# A nanobody against an HD domain-containing protein

The target is an HD domain-containing protein from Actinomycetes: MSLISWAYDLSEAKLRDALPRRWAHVQGVARQARTLAPVAGSDAELLEAAAILHDIGYAPDLVDTGFHPIDGATYLAKVNAPERLVHLVAHHSYAVYEAELRG

The starting binder is a 122-residue nanobody: QVQLQESGGGLVQAGGSLRLSCAVSGSDFRILILGWYRQAPGKQREFVASIFITGVILYRDSVKGRFTISRDNAKNTVYLQMNSLKPEDTAVYYCNAEAIRKGDTDTGLEYWGQGTQVTVSS

Structure prediction before any mutation:
């Protein structure tokens, strides 16, 4: 299973039913990340996966500290996600990464 | 307000070891992530290692197996044990904390130390 397919399946499983507005939001952020693929180069897949997963820490079964970046990243570490993906989700805002890519 | 103070840097020959310490002080905050970054002259600051309050530990690939991050909650200190040092590890090492005010769930704040120089001679 590709990183992207896995990331979309996981995010859907955690957010779609419990937090449908959040699920719509992360899909929008992921679409925007995809448009940056030419700038992101070899990191394009990683950045789209981070975008679709960045809010999973809001999912009821993932809440631990109450701070969603760390709660989402902790779950991803537990399921053996790539460390770069865990690091990207642990940061507090996808918008910061998007701004850095656009320069 | 969170304050971070690094110590333990110095000059060491390649293959040697150093242990960096970062003393963490402050009240009214919950520290969620403690970490180490480094910056060599003319280069951008880069991630080295971090430890989450939840117990997750991450390393930059180039230091994995050589560096170990740990924390001592009783002393409010995070450590970076650096073994098998190489000249390319030469940099200023910065302690970093991501924290949230007690009672707040939405706003993370980032704090940095002043840095400690590590120089590895060939």
């Amino acid at each position: 299973m590709s990183l992207i397919s896995w990331a979309y399946d996981l995010s859907e499983a955690k957010l779609r039913d419990a937090l449908p507005r959040r699920w719509a939001h992360v899909q929008g952020v992921a679409r925007q990340a995809r448009t940056l693929a030419p700038v992101a180069g070899s990191d394009a897949e990683l950045l789209e996966a981070a975008a679709i997963l960045h809010d999973i820490g809001y999912a009821p079964d993932l809440v631990d500290t109450g701070f969603h970046p760390i709660d989402g990243a902790t779950y991803l570490a537990k399921v053996n996600a790539p460390e770069r993906l865990v690091h990207l989700v642990a940061h507090h805002s996808y918008a910061v990464y998007e701004a850095e890519l656009r320069g | 307000q969170v304050q971070l103070q690094e110590s333990g840097g110095g000059l060491v020959q390649a293959g040697g070891s150093l242990r960096l310490s970062c003393a963490v002080s402050g009240s009214d905050f919950r520290i969620l992530i403690l970490g180490w970054y480094r910056q060599a002259p003319g280069k951008q600051r880069e991630f080295v290692a971090s430890i989450f309050i939840t117990g997750v530990i991450l390393y930059r690939d180039s230091v994995k197996g050589r560096f170990t991050i740990s924390r001592d909650n009783a002393k409010n200190t995070v450590y970076l044990q650096m073994n098998s040092l190489k000249p390319e590890d030469t940099a200023v090492y910065y302690c970093n904390a991501e924290a949230i005010r007690k009672g707040d769930t939405d706003t993370g704040l980032e704090y940095w130390g002043q840095g400690t120089q590590v120089t590895v001679s060939s």

Numbering runs sequentially along each chain, without an antibody numbering scheme. Every structure and outcome we discuss comes from computational prediction, not from an assay.

## The site

The site combines a helical face of the target, including Ile70, Ala73, Thr74, Ala77, Glu83, Val86, His87, Ala90 and His91, with loop residues such as Thr65 and Phe67. The nanobody lays CDR2 across the helices, while its Leu32 in CDR1 and Ile100 in CDR3 meet target Phe67. At the edges, binder Arg30 hydrogen-bonds to the backbone of target Thr65, and binder Lys64 forms a salt bridge with target Glu83.

Each trial makes two substitutions in the nanobody and is compared with the template, the best design so far. We begin with the starting sequence in that role.

## CDR2 and the helical face

Trial 1 is Phe52→Gln + Glu98→Thr. Phe52 packs against target Ile70, Ala73, Val86 and Ala90, while Glu98, in CDR3, only grazes target Ala90 and His91. The pair is predicted to weaken binding greatly, and no reliable pose emerges. An amide is probably a poor replacement for an aromatic ring on such a nonpolar patch, although Thr98 may contribute.

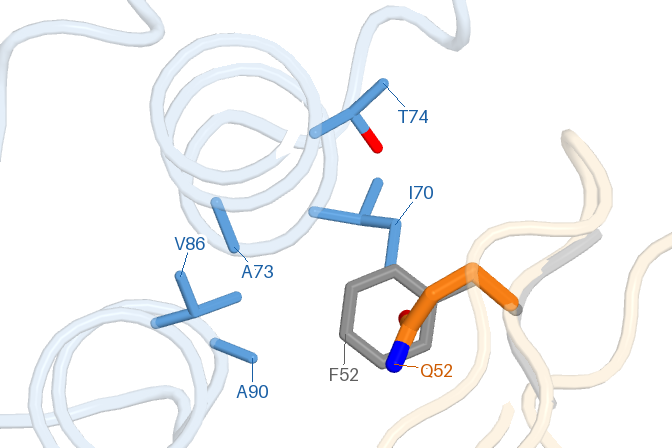
Phe52→Gln overlaid on the template pose, with the old side chain gray, the new one orange, and target Ile70, Ala73, Thr74, Val86 and Ala90 blue. Only one of the repeated predictions is pictured each time, with dashes for its possible hydrogen bonds; the description keeps to bonds found in a majority of the models.

Trial 2 combines Val56→Glu + Glu98→Arg. Valine rests on target Thr74 and Ala77, and the second substitution reverses a charge near target His91. Predicted affinity falls sharply, leaving the binder's placement uncertain. Pressing a carboxylate against methyl groups may cost hydration with nothing gained in return, but we cannot separate that from the charge reversal.

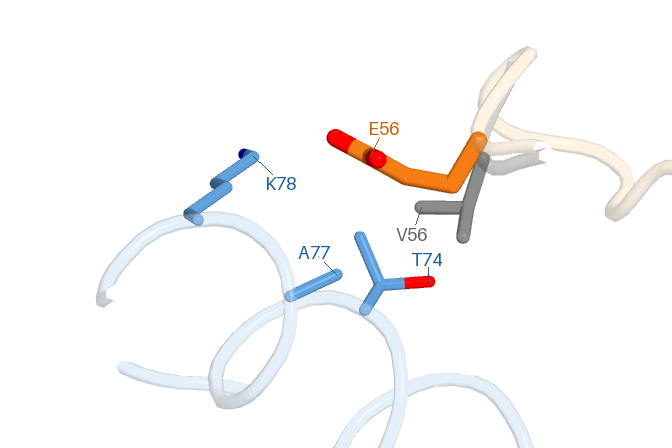
Val56→Glu overlaid on the template pose, beside target Thr74, Ala77 and Lys78.

In trial 3, Phe52→Asp + Glu98→Thr, a short acidic side chain replaces the ring lying between target Ile70 and Val86. This is predicted to be very damaging, again without a trustworthy complex. Aspartate would leave much of the ring's space empty and bring a charge among hydrocarbons.

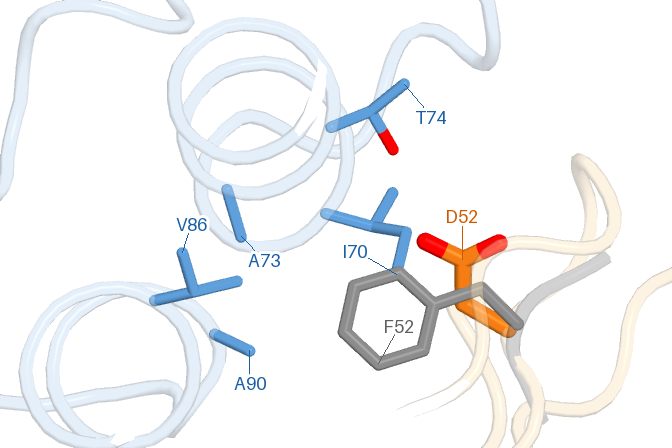
Phe52→Asp overlaid on the template pose, among target Ile70, Ala73, Val86 and Ala90.

Trial 4, Phe52→Asn + Leu58→Arg, changes that same ring and a leucine packed on target Glu83, Val86 and His87. Predicted binding is far weaker, and no pose is convincing. Arginine could in principle pair with the target's Glu83, but giving up two hydrophobic side chains probably outweighs any such attraction.

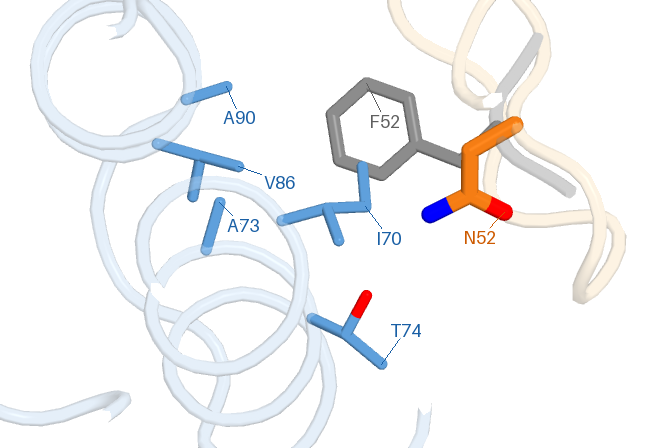
Phe52→Asn overlaid on the template pose, facing target Ile70, Ala73, Val86 and Ala90.

Trial 5 brings Phe52→Leu + Thr105→Asn. Position 52 stays nonpolar over its helical patch, and Thr105 has only marginal contact with target Gly66 and Phe67. The result is a large decrease in predicted affinity, with no dependable docking. Since Thr105 is peripheral, the lost ring is the likelier cause, suggesting that size and shape matter as well as hydrophobicity.

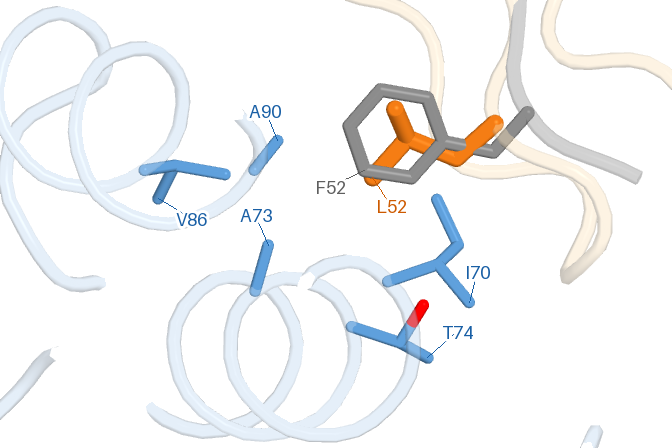
Phe52→Leu overlaid on the template pose, near target Ile70, Ala73, Val86 and Ala90.

For trial 6 we have Leu32→Trp + Val56→Trp, enlarging the residue on target Phe67 and the one on target Thr74 and Ala77. Together they are predicted to weaken binding severely, and the arrangement of the chains becomes doubtful. Either indole may be too bulky for a place where a smaller side chain already reaches the target.

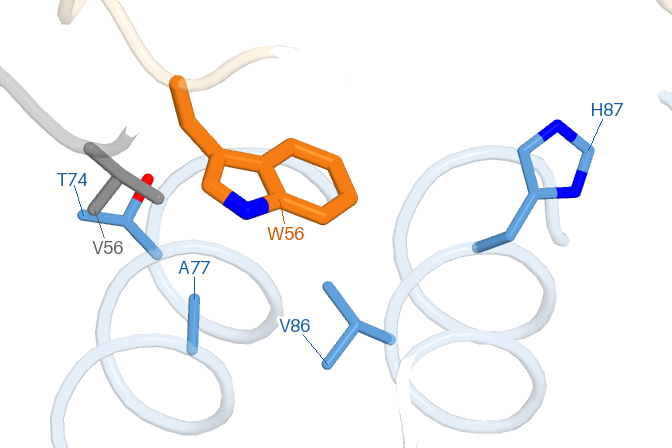
Val56→Trp with target Thr74, Ala77, Val86 and His87.

Trial 7 is Thr54→Tyr + Val56→Leu. Both original residues pack on target Thr74, and Thr54 also hydrogen-bonds to it. Predicted affinity drops steeply, with no credible pose to inspect. Tyrosine's hydroxyl lies much farther from the backbone than threonine's, so the hydrogen bond is probably lost, and both replacements may crowd the helix.

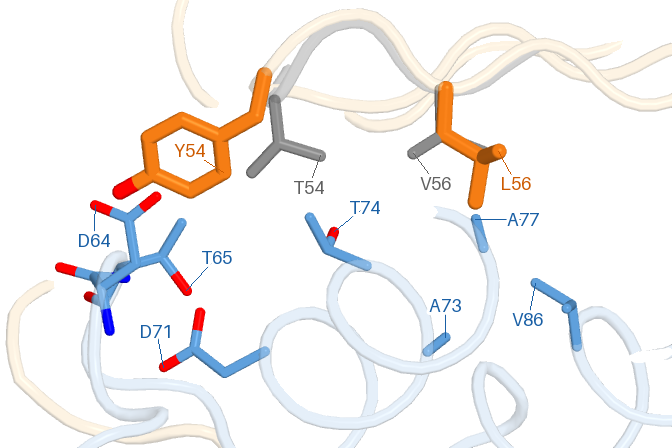
Thr54→Tyr + Val56→Leu overlaid on the template pose, near target Ala73, Thr74 and Ala77.

Trial 8 pairs Ile53→Val + Val56→Met. Ile53 merely brushes target Thr65, whereas Val56 sits against target Thr74 and Ala77. The variant is predicted to bind much more weakly and cannot be placed with confidence. Every replacement at 56 has been longer than valine, which suggests a need for compactness, though each came with a second substitution.

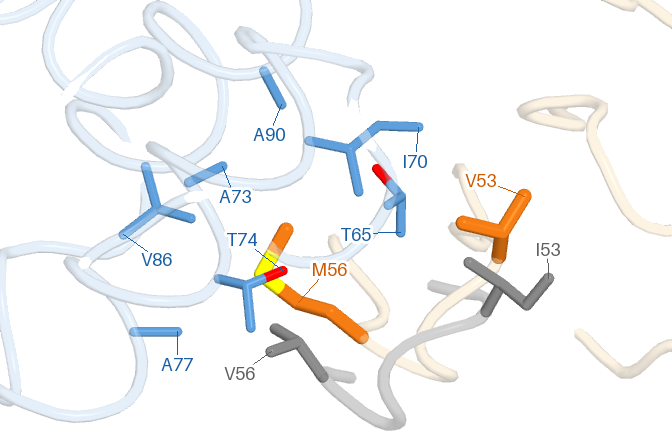
Ile53→Val + Val56→Met with target Thr65, Thr74 and Ala77.

## The Phe67 loop and the Glu83 edge

Trial 9, Asp106→Glu + Gly108→Ala, alters two CDR3 residues that lie at the fringe of target Phe67. The pair is predicted to strengthen binding greatly and becomes the template. Ala108 now packs on that ring, while Glu106 stays marginal. The added methyl group plausibly supplies nonpolar contact and makes the loop less flexible, although the two substitutions' shares are unresolved.

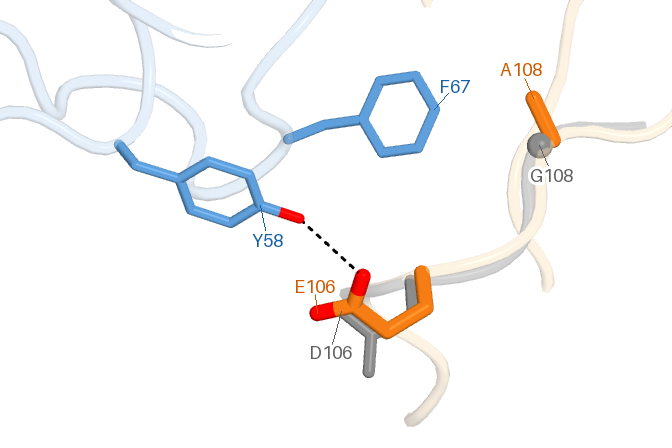
Asp106→Glu + Gly108→Ala with target Tyr58 and Phe67.

Trial 10 applies Ile33→Thr + Tyr59→Trp. Ile33 packs on target Ile70, and in this template Tyr59 makes a backbone hydrogen bond with target Glu83. Predicted affinity decreases. Both new residues only skim those partners, and binder Arg30, Leu32 and Val56 lose contacts with target Thr65, Phe67 and Ala77, respectively. Others appear, including a hydrogen bond from binder Tyr37 to target His87, so the nanobody seems to shift without recovering what it loses.

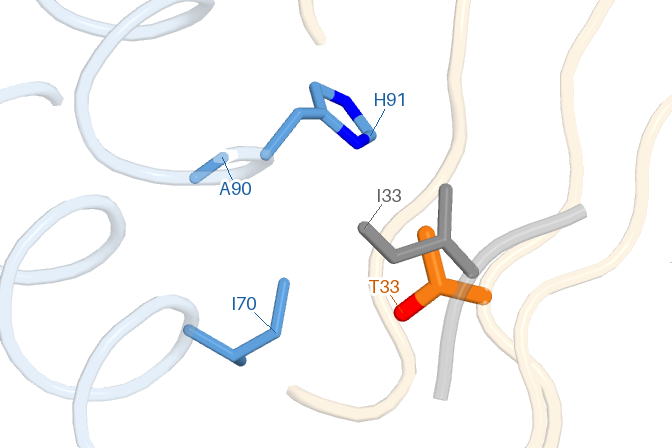
Ile33→Thr beside target Ile70, Ala90 and His91.

Next is trial 11, Tyr59→Asn + Thr107→Leu, involving the tyrosine next to target Glu83 and a threonine in slight contact with target Phe67. It is predicted to be highly damaging, and yields no reliable complex. The contacts alone do not explain this; either substitution might disturb the conformation of its loop.

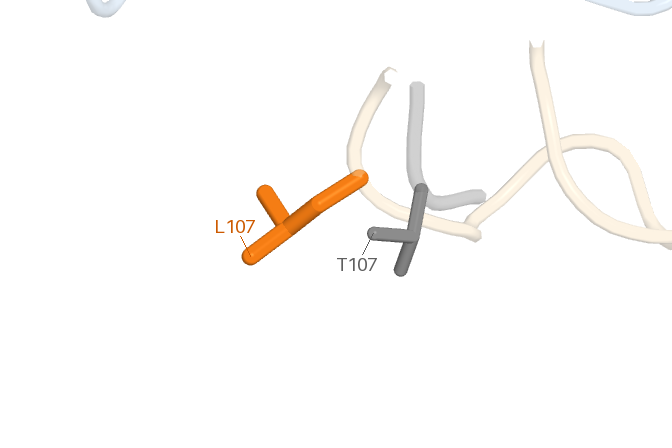
Thr107→Leu overlaid on the template pose, with no target residue near enough to be drawn.

Trial 12 makes Ile33→Phe + Leu58→Ile, at residues packed on target Ile70 and on target Glu83, Val86 and His87, respectively. Predicted binding weakens greatly. Yet Ile58 keeps leucine's partners, and Phe33 reaches target Ala90 and His91 as well as Ile70. The ring may be wedged in awkwardly; touching more of the target does not guarantee a better fit.

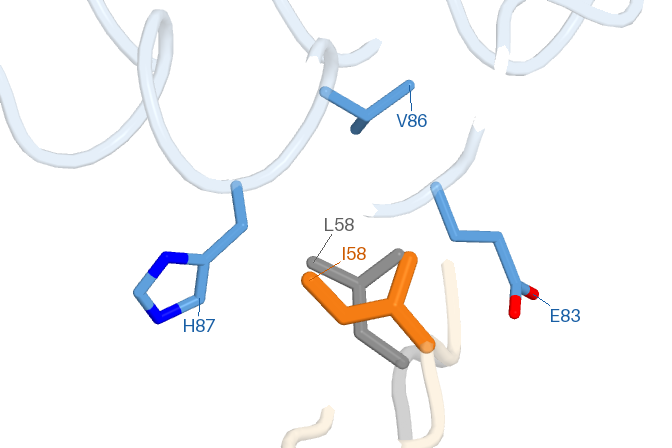
Leu58→Ile against target Glu83, Val86 and His87.

Trial 13 recombines Leu58→Ile + Tyr59→Asn, neighbors that both contact target Glu83. Here predicted affinity decreases, though less steeply. Ile58 again retains the packing partners, but Asn59 lacks the backbone hydrogen bond, perhaps because the strand moves. Since this variant keeps a pose and loses less, Leu107 in trial 11 and Phe33 in trial 12 probably add costs of their own.

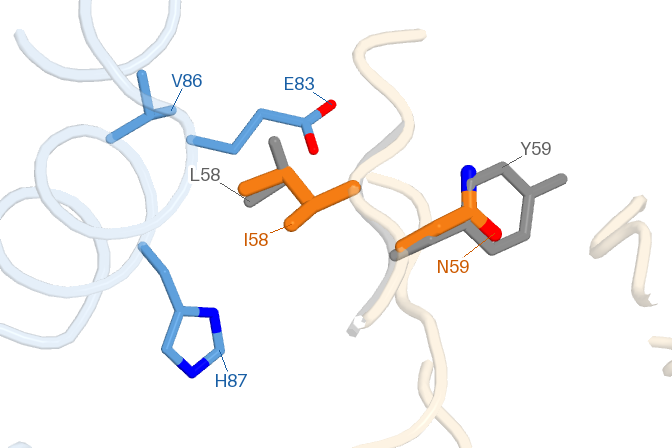
Leu58→Ile + Tyr59→Asn beside target Glu83, Val86 and His87.

Trial 14, Phe52→Leu + Glu106→Asp, replaces the ring on the target's helical patch and restores the original aspartate near target Phe67. The combination is predicted to weaken binding drastically, and the pose becomes uncertain. Leu52 has now fared this way with two different companions, which points toward the missing ring and tells us little about position 106.

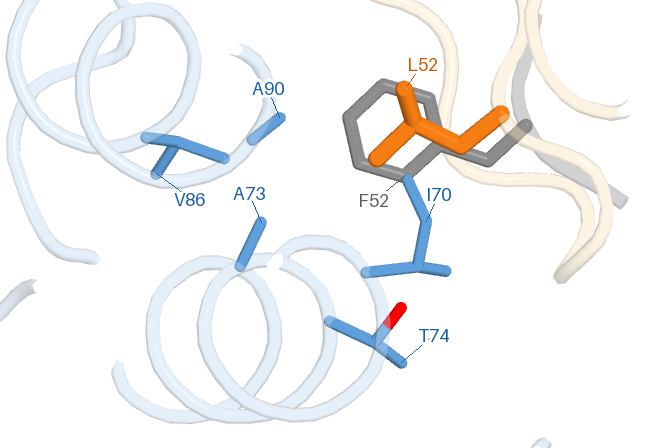
Phe52→Leu among target Ile70, Ala73, Val86 and Ala90.

## The loops around His87 and His91

Trial 15 is Glu98→Leu + Thr107→His. In the current template, Glu98 packs on target His91 and hydrogen-bonds to it, while Thr107 grazes target Phe67. The pair is predicted to be advantageous, and we carry it forward as the template. Leu98 packs on target Tyr94, and binder Leu109 gains contact with target Tyr97; His107 remains peripheral. Covering these aromatic rings apparently outweighs losing the hydrogen bond and the contact between binder Phe52 and target Ile70.

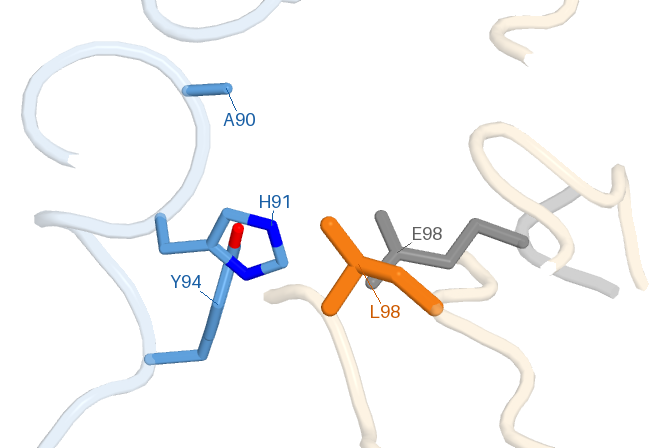
Glu98→Leu with target Ala90, His91 and Tyr94.

In trial 16, Leu58→Tyr + Tyr111→Asn, the leucine is packed on target Val86 and His87, and Tyr111 has no persistent target contact. Predicted affinity decreases markedly. Tyr58 keeps those partners and extends to target Ala77 and Glu83, while Asn111 makes no lasting contact either. The contacts give no clear explanation, though crowding at 58 or lost support for CDR3 is possible.

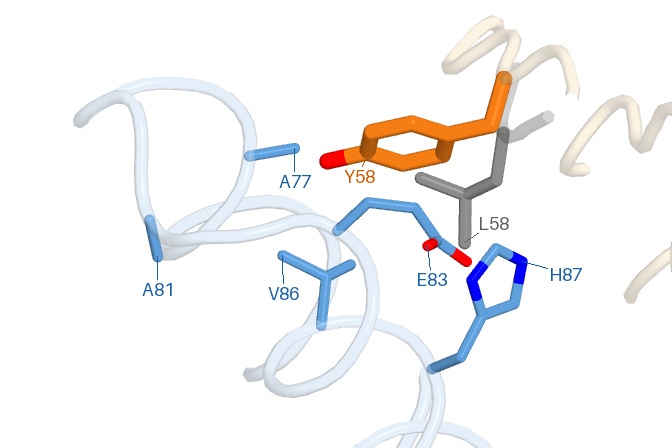
Leu58→Tyr among target Ala77, Glu83, Val86 and His87.

Trial 17 introduces Leu98→Asn + Thr105→Val, changing the residue on target Tyr94 and one at the margin of target Phe67. This is predicted to weaken binding. Asn98 only brushes target His91, and Val105 stays peripheral. Binder Phe52 regains target Ile70, but binder Leu32 loses it, and Leu109 leaves target Tyr97. The reversal supports the inference that a hydrophobic residue at 98 helps seat CDR3 against the tyrosines.

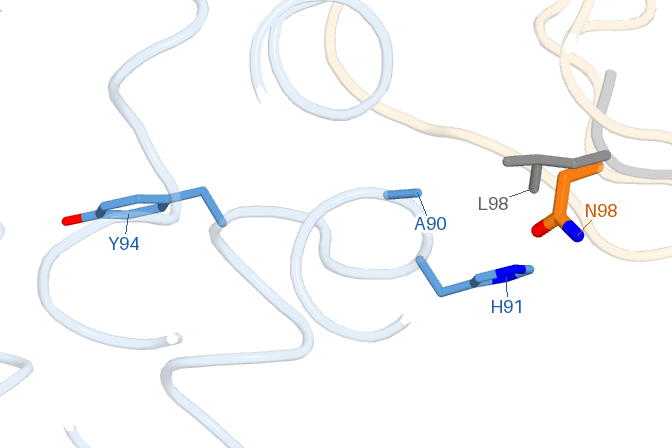
Leu98→Asn near target Ala90, His91 and Tyr94.

Trial 18 takes Phe52→Tyr + Thr54→Ile. At this stage Phe52 packs on target Ala73 and Val86, and Thr54 still hydrogen-bonds to target Thr74. A large loss of affinity is predicted, with no well-supported pose. Tyrosine may push a hydroxyl into a nonpolar patch, while isoleucine removes one that has a partner; either could be responsible.

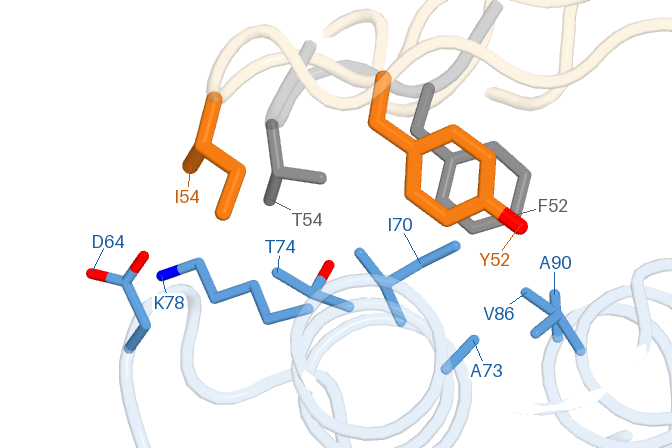
Phe52→Tyr + Thr54→Ile with target Ile70, Ala73, Thr74 and Val86.

Trial 19 is Arg30→Ile + Glu110→Met. Arg30 now only skims target Thr65, and Glu110 has no stable partner on the target. Predicted affinity decreases. Ile30 makes no consistent contact, and although Met110 packs on target Tyr94, binder Leu109 loses target Tyr97. Methionine may reposition the loop, trading one contact for another.

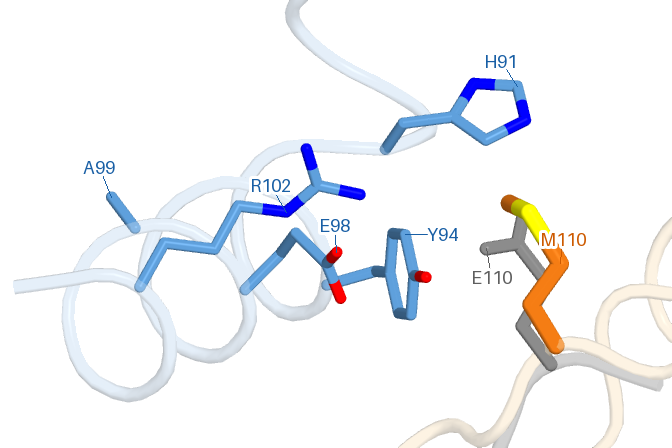
Glu110→Met near the target's His91, Tyr94, Glu98 and Arg102.

## What this surface asks of a binder

The best design is the template from trial 15, carrying Glu98→Leu + Asp106→Glu + Thr107→His + Gly108→Ala. It has a confidently modelled interface and is predicted to bind far more strongly than the starting nanobody.

Its sequence is: QVQLQESGGGLVQAGGSLRLSCAVSGSDFRILILGWYRQAPGKQREFVASIFITGVILYRDSVKGRFTISRDNAKNTVYLQMNSLKPEDTAVYYCNALAIRKGDTEHALEYWGQGTQVTVSS

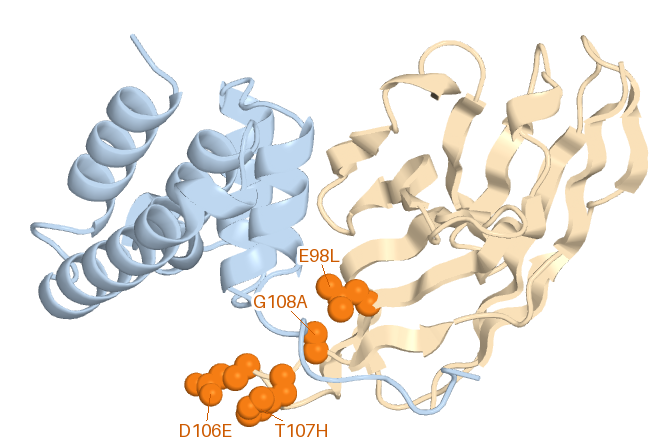
The final complex, with the target pale blue, the binder pale orange, and side chains that differ from the start shown as orange spheres.

On the helical face, the predictions favor keeping the original CDR2: phenylalanine at 52 over target Ala73 and Val86, threonine at 54 for its hydrogen bond to target Thr74, compact valine at 56 on target Thr74 and Ala77, and leucine at 58 on target Val86 and His87. Alongside them, binder Ile33 covers target Ile70 and framework Phe47 meets target His87.

On the target's loops, they favor modest aliphatic side chains against aromatic rings. Binder Leu32, Ile100 and Ala108 pack on target Phe67, binder Leu98 on target Tyr94, and binder Leu109 on target Tyr97. Glu106 and His107 accompany the predicted gains, but their own value is unknown.

Because substitutions always come in pairs, individual preferences remain inferences. The predictions argue against charged or amide side chains on the nonpolar helical patch, extra bulk at binder positions 33, 54, 56 and 58, replacing binder Tyr59, and CDR3 changes that pull it away from the target's Tyr94 or Tyr97.